Student: The target is a flavin reductase family protein from the Rhizobium/Agrobacterium group.

Target sequence: MIDNKAALKSQFLSGMGRVAAPVCIVATDGPAGRAGITITAMSSVSADGDRPTLLICLNQASRTCQALQENRRFTLNVLNAHKHIATADAFAGRFGTFLPDKFEMGDWMTNRFGIPELKEATAVFHCEVAFAQPVGTHMVIIAEVDEATEAEGARALVYCCREYRCP

Starting nanobody: QVQLVESGGGLVQVGGSLRLSCVVSGSVSGINNVGWYRQAPGKRREMVADIYPLGGTNYAGSVKGRFTISRDNAKKTSYLQMNNVKPEDTGVYYCRLFYGQSYWGQGTQVTVSS

Computed backbone of the complex, before any changes:
């Protein structure tokens, strides 16, 4: 009998769906190649020390998580509510095989570390993995931030109640 | 203050073995998240091997099966065992510890010759 586990999982996912979260794209390039994925599991950690730190969580099975374990550098692109809904869907895998290269969605440039960054994102954090830890199906990744930029007047794309929202 | 000192580098023949050590000193409780990186001339510094804090390891594809990272927390020392070395393994090898922030050693040169 595993009904209690299934009920708890469902209740957890339902509860987490009520939490408003910024929609972001993690993008990386390097020895393991270019990859990116839409996430909402991010947080600041600290502005202390030599470089600020943040955290992201990625599914270990994703191409992006696998590439990042070797590439070590990524951008965290906080999406623009007015411009990046289709981009968010593309990097969430919603177009499947109809879009073989997700980076054709959105206006991408390459930062000084050789990593894709999304033009007109609400904010872009330029990150280097400090350490990672597998936890269940996901990898918890702490990263140090080398540079942060933002677009004036942009409003963050938010995900809440199974919908994109513009705050 | 935290210091990392690498040792064990040097000249090694293709196919040979070499063991690098990284001794951590200063105000740290352990080296749970230590890693090794390398940099060849004209290239970016790249990850070689990494230890996850709660167990497990991660290796660059180019060294899997040939290199082994380990640690001895009692001695606050990490080791990189390099077996079956290749010319492309030549470079300066750095250890890294994250303890509130990143700390790096000054590096140890490994040169692989035929």
């Amino acid at each position: 009998m595993i009904d209690n586990k299934a009920a708890l999982k469902s209740q957890f996912l339902s509860g987490m769906g009520r939490v408003a979260a910024p929609v972001c794209i993690v993008a990386t390039d390097g020895p393991a190649g270019r990859a990116g994925i839409t996430i909402t599991a991010m947080s600041s950690v600290s502005a202390d020390g030599d470089r600020p730190t943040l955290l992201i969580c990625l599914n270990q099975a994703s191409r992006t998580c696998q590439a990042l374990q070797e590439n070590r550098r990524f951008t965290l692109n906080v999406l623009n509510a007015h411009k990046h809904i289709a981009t968010a869907d593309a990097f969430a895998g919603r177009f499947g095989t109809f879009l073989p290269d997700k980076f054709e969605m959105g206006d991408w440039m390459t930062n000084r570390f050789g990593i894709p960054e999304l033009k007109e994102a609400t904010a872009v954090f330029h990150c280097e993995v400090a350490f990672a830890q597998p936890v269940g199906t996901h990898m918890v990744i702490i990263a140090e931030v080398d540079e942060a930029t933002e677009a004036e007047g942009a409003r963050a794309l938010v995900y809440c109640c199974r919908e994109y929202r513009c705050p | 203050q935290v210091q990392l000192v690498e040792s064990g580098g040097g000249l090694v023949q293709v196919g040979g073995s070499l063991r690098l050590s990284c001794v951590v000193s200063g105000s740290v409780s352990g080296i749970n998240n230590v890693g090794w990186y390398r940099q060849a001339p004209g290239k970016r510094r790249e990850m070689v091997a990494d230890i996850y804090p709660l167990g497990g390891t991660n290796y660059a594809g180019s060294v899997k099966g040939r290199f082994t990272i380990s640690r001895d927390n009692a001695k606050k020392t990490s080791y990189l065992q390099m077996n079956n070395v290749k010319p492309e393994d030549t470079g300066v090898y750095y250890c890294r510890l994250f303890y509130g922030q990143s700390y790096w050693g000054q590096g140890t040169q490994v040169t692989v010759s035929s």

Every structure and binding outcome here comes from computation rather than measurement.

What does F98W do? The binder's F98, in CDR3, rests against target A130, F131 and E144.

Tutor: Predicted affinity falls, so the starting design stays. The variant has no reliable pose; the larger ring may not fit against these strand residues in this setting.

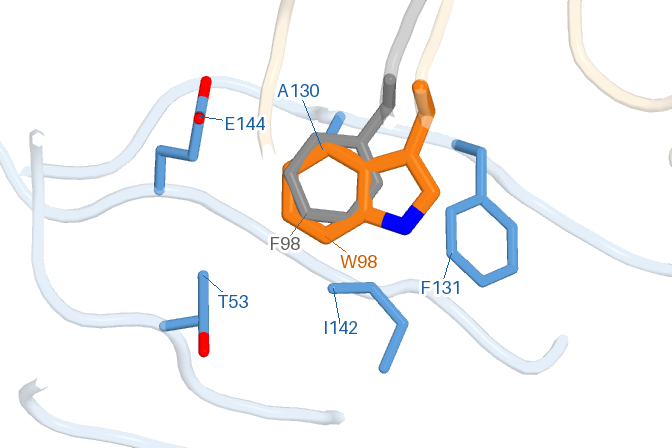
F98W near target A130, F131 and E144, with the old side chain gray, the new one orange and target residues blue. Here and below, any dashes link polar atoms that lie close in one sampled model; the text counts only contacts that most of the models share.

Student: What about R96Y? This CDR3 arginine forms a salt bridge with target E144 but also lies near the target's positively charged R72.

Tutor: It is expected to reduce affinity greatly, and no convincing complex emerges. Losing the salt bridge probably costs more than relieving the repulsion gains.

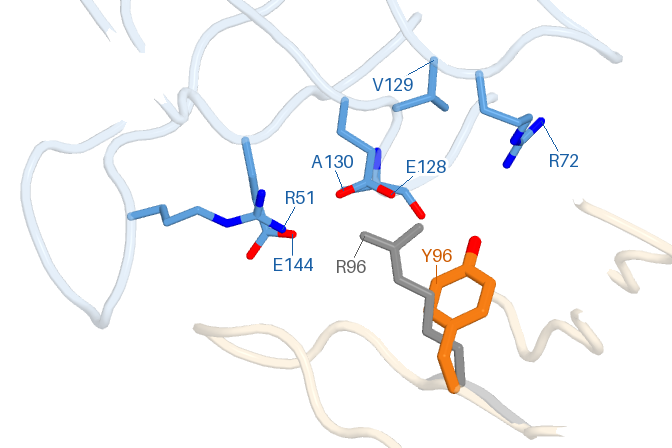
R96Y overlaid on the earlier pose, with target R72, A130 and E144.

Student: The binder's D50, in CDR2, makes a salt bridge with target R72. How does D50Q fare?

Tutor: Predicted affinity falls sharply, and the binder's placement becomes uncertain. Glutamine can hydrogen bond but is neutral, which suggests that the charge matters.

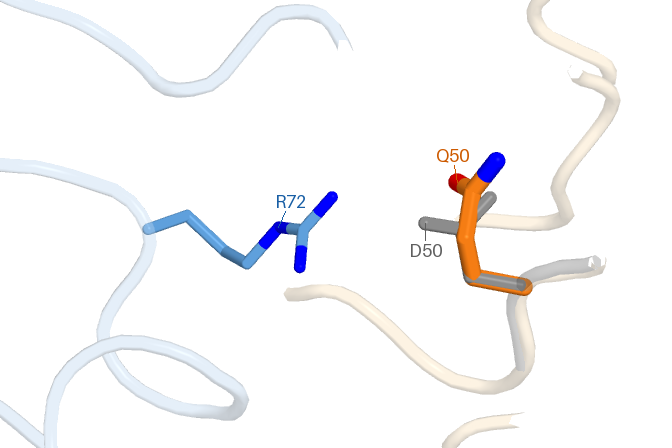
Binder D50Q overlaid on the earlier pose, with target R72.

Student: And F98R, replacing the ring that meets target A130, F131 and E144?

Tutor: That variant is far inferior by the score, with no dependable pose. Arginine could in principle pair with E144, but it likely suits the nonpolar A130 and F131 poorly.

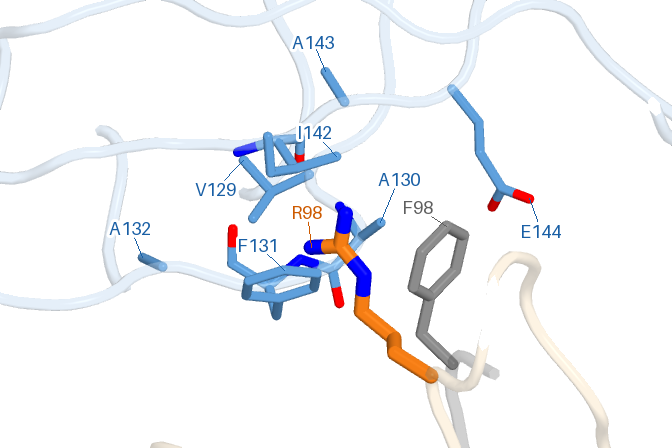
F98R overlaid on the earlier pose, with target A130, F131 and E144.

Student: Y52 in CDR2 lies against target A132, P134 and M139. What happens with Y52A?

Tutor: Predicted affinity is about unchanged, and the mutation is not kept. A52 touches target Q133, and binder G55 gains a backbone hydrogen bond to that residue. The binder loses its D50 salt bridge to target R72, its N58 bond to target Q69 and its S102 backbone bond to target E144. The new contacts may offset those losses.

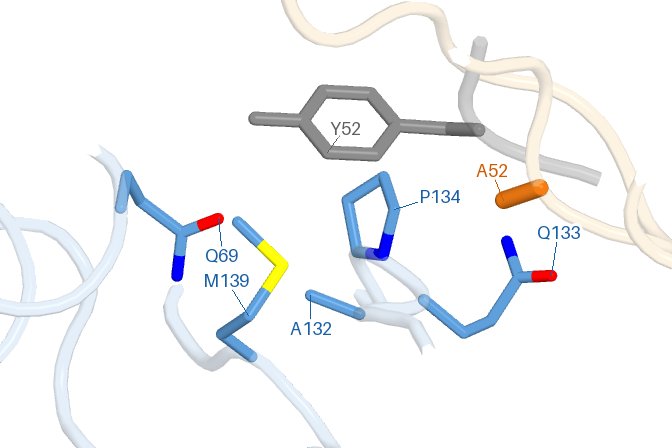
Y52A with target A132, Q133, P134 and M139.

Student: What if that same tyrosine becomes serine, in Y52S?

Tutor: Predicted affinity falls steeply, and the binder cannot be placed reliably. Since alanine is tolerated, losing the ring is not enough to explain this. A small polar group may be unwelcome beside that nonpolar patch.

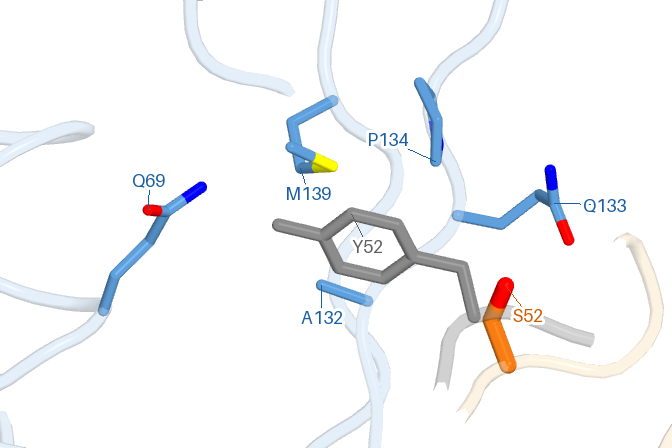
Y52S with target A132, Q133, P134 and M139.

Student: How about F98V, at the contact with target A130, F131 and E144?

Tutor: It is expected to reduce affinity substantially, and no clear pose results. Valine is hydrophobic, but probably too short to cover the same surface.

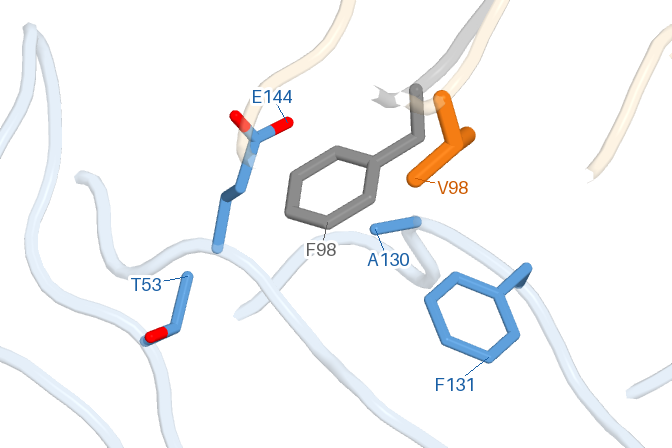
F98V overlaid on the earlier pose, with target A130, F131 and E144.

Student: R96F changes the arginine paired with target E144. What follows?

Tutor: By the score it is far inferior, and its docking is uncertain. Like tyrosine, phenylalanine puts a rigid, neutral ring in place of a flexible cation, and presumably cannot satisfy the acid.

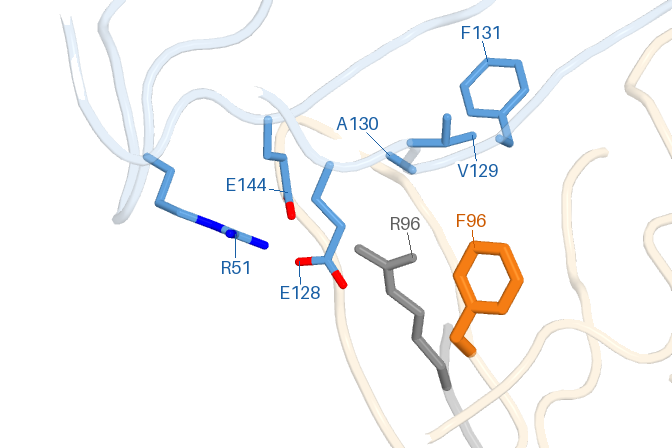
R96F with target A130, F131 and E144.

Student: And F98N, putting an amide where the ring meets target A130, F131 and E144?

Tutor: Predicted affinity falls a long way, with no trustworthy pose. A small polar side chain likely gives up the nonpolar packing. The starting sequence remains the best design so far.

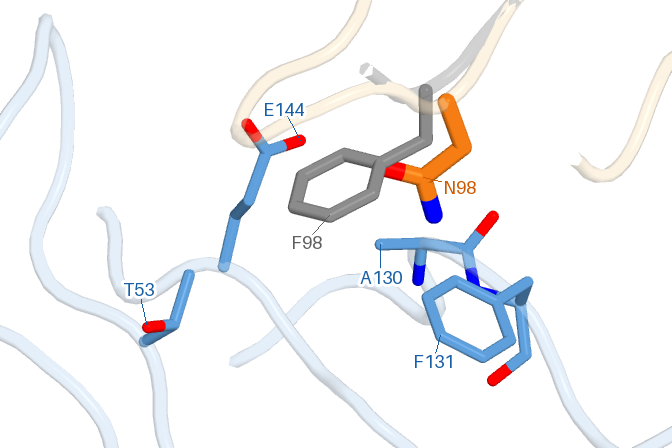
F98N overlaid on the earlier pose, with target A130, F131 and E144.

Student: N58 in CDR2 hydrogen bonds to the backbone of target Q69. What does N58F do?

Tutor: It is expected to enhance affinity, and this becomes the best design so far. F58 lies against Q69 and E70 on a target helix, and binder Y37 gains a hydrogen bond to target R72. Glutamine and glutamate have nonpolar stems, and covering them may be worth more than the old hydrogen bond.

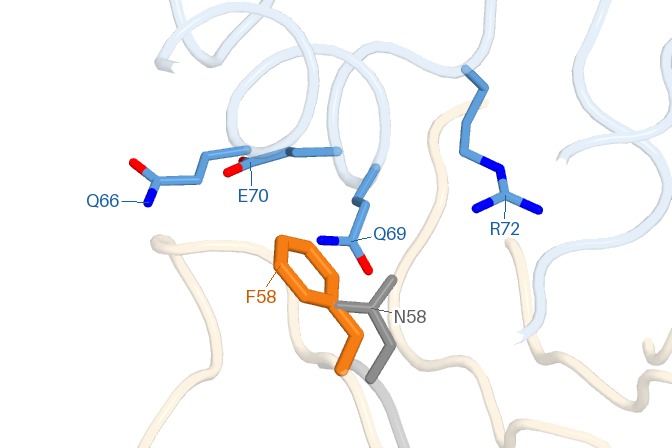
N58F with target Q66, Q69, E70 and R72.

Student: With N58F carried forward, what about P53R? This CDR2 proline touches target F131 and Q133.

Tutor: The variant is inferior by the score and is set aside. The binder adopts a different pose, where R53 forms salt bridges with the target's D50 and E144 and rests against the latter. Those pairs apparently do not repay the loss of the earlier arrangement.

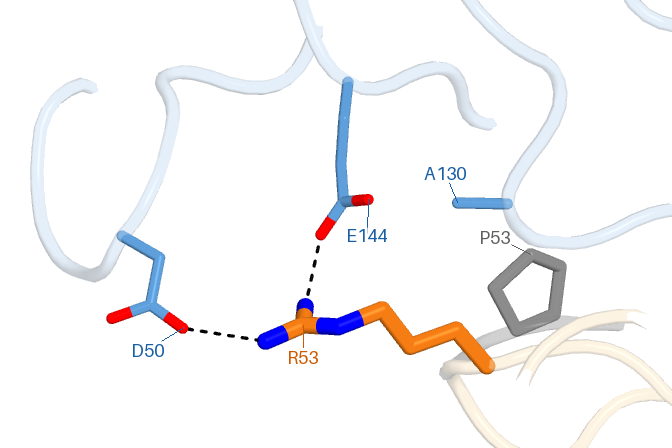
P53R with target D50, A130 and E144, the old binder overlaid on the new pose.

Student: And the opposite charge, P53E, beside target F131 and Q133?

Tutor: Predicted affinity falls markedly, leaving no credible pose. Both charged replacements suggest that proline's compact packing, or its restraint of the loop, is useful here.

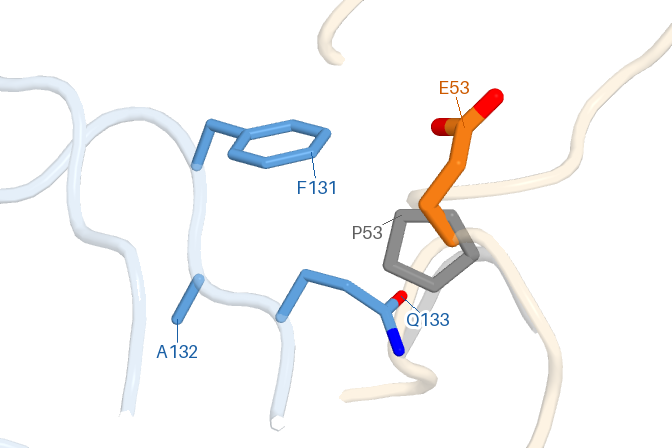
P53E with target F131, A132 and Q133.

Student: S102 in CDR3 hydrogen bonds to target E144 through both backbone and side chain. How does S102Y do?

Tutor: It is far inferior by the score, and the binding geometry is unresolved. Tyrosine keeps a hydroxyl but holds it much farther out, and its ring may crowd the site.

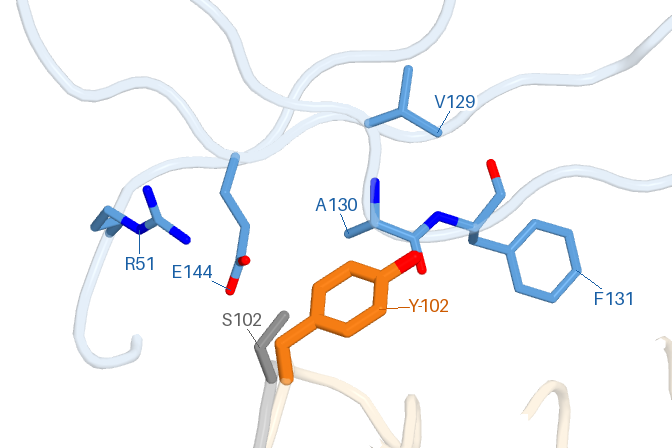
S102Y overlaid on the earlier pose, with target R51, A130 and E144.

Student: Binder F98 still contacts target A130, F131 and E144. What does F98V do alongside N58F?

Tutor: Again predicted affinity falls heavily, without a reliable pose. Valine still seems too small for this surface.

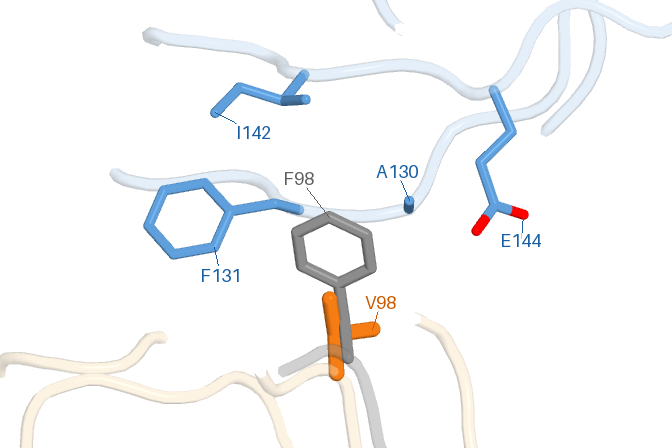
F98V with target A130, F131, I142 and E144.

Student: L54 in CDR2 leans on target Q133 and makes a backbone hydrogen bond to it. What about L54Y?

Tutor: This is expected to reduce affinity considerably, and no settled complex appears. The bulky ring might disturb the close approach that the backbone bond needs.

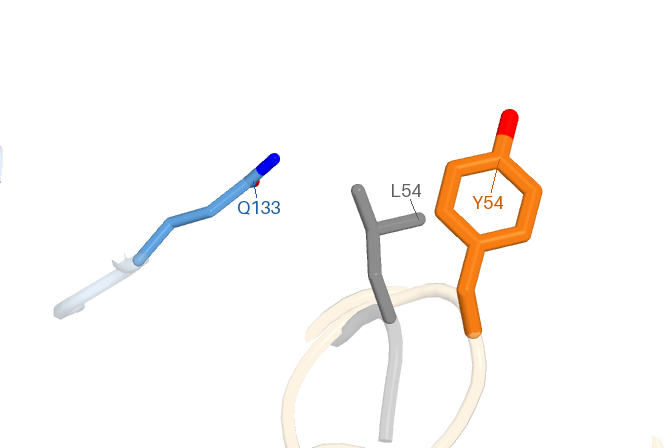
L54Y with target Q133.

Student: Q101 in CDR3 hydrogen bonds to the target's D50, in a loop. What comes of Q101R?

Tutor: Predicted affinity rises, so Q101R joins N58F in the best design so far. R101 forms a salt bridge with that aspartate, while binder N33 loses contact with target F131. Adding charge attraction to an existing polar contact is the likely benefit.

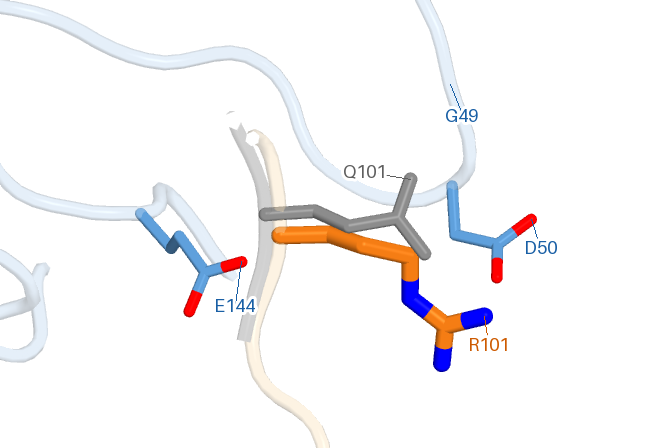
Q101R with target G49, D50 and E144.

Student: On that design, what does L54T do to the leucine's hold on target Q133?

Tutor: The variant is far inferior by the score, has no dependable pose and is dropped. Threonine is shorter, polar and branched near the backbone, so it may pack poorly or alter the loop. Together with L54Y, this suggests that leucine's shape matters.

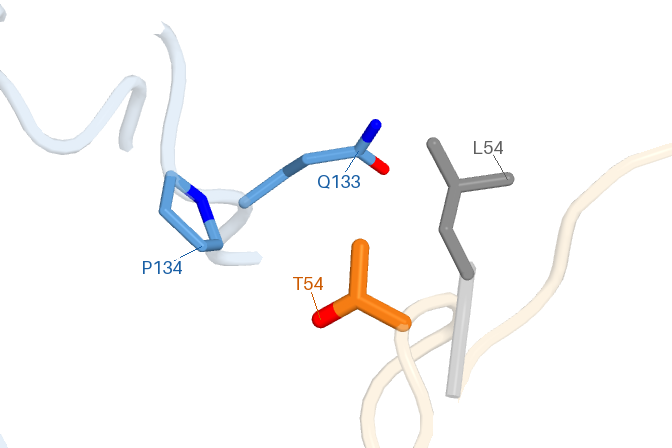
L54T with target Q133 and P134.

Student: And F98W with N58F and Q101R present, where F98 touches target A130, F131 and E144?

Tutor: Predicted affinity rises greatly, and the mutation is kept. W98 rests on target A130 and F131 but not E144. Binder N33 regains its contact with target F131, and binder S102 loses its hydrogen bonds to target E144. The same mutation is unfavorable in the starting design, so context matters. Perhaps R101 anchors CDR3 while it adjusts to the larger ring, but no variant separates its role from that of F58.

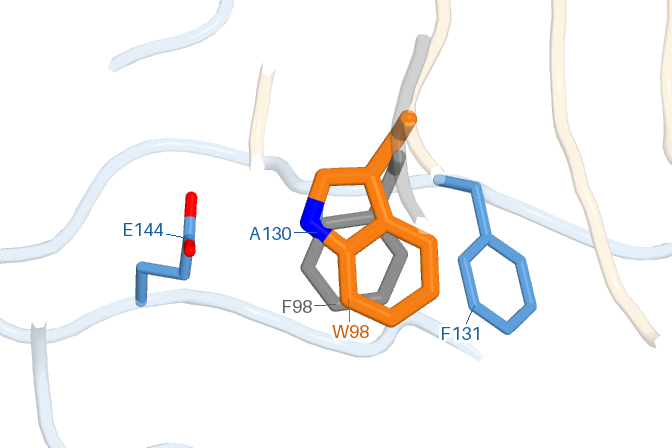
F98W with target A130, F131 and E144.

Student: Which design is best overall?

Tutor: The one carrying N58F, F98W and Q101R, which is far superior to the start by the score and has a confidently predicted interface.

Final sequence: QVQLVESGGGLVQVGGSLRLSCVVSGSVSGINNVGWYRQAPGKRREMVADIYPLGGTFYAGSVKGRFTISRDNAKKTSYLQMNNVKPEDTGVYYCRLWYGRSYWGQGTQVTVSS

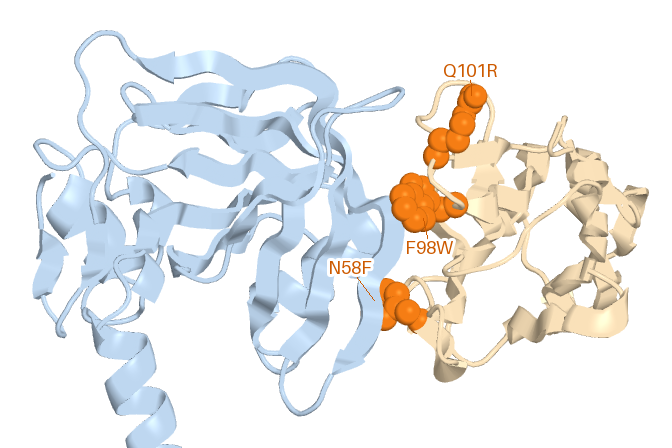
The whole final complex, with the target pale blue, the binder pale orange and side chains that differ from the start as orange spheres.

Student: What does this target want from a binder?

Tutor: The predictions favor an aromatic ring at binder position 98 over target A130 and F131, with tryptophan preferred once F58 and R101 are present. They also favor phenylalanine at 58 against the target's helical Q69 and E70. Around that packing, they favor matched charges: binder D50 with target R72, and binder R101 with target D50. Arginine is preferred to aromatic rings at 96, although in the final design it hydrogen bonds to the backbone of target A130 instead of pairing with E144.

In CDR2, they favor keeping P53 against target F131 and L54 against target Q133, while position 52 tolerates tyrosine or alanine but not serine. They argue against small or charged residues at 98, a neutral amide at binder position 50, either charge at 53, tyrosine or threonine at 54, and tyrosine at 102. Each preference comes from a particular background, so a rejected mutation can deserve another look after the interface changes.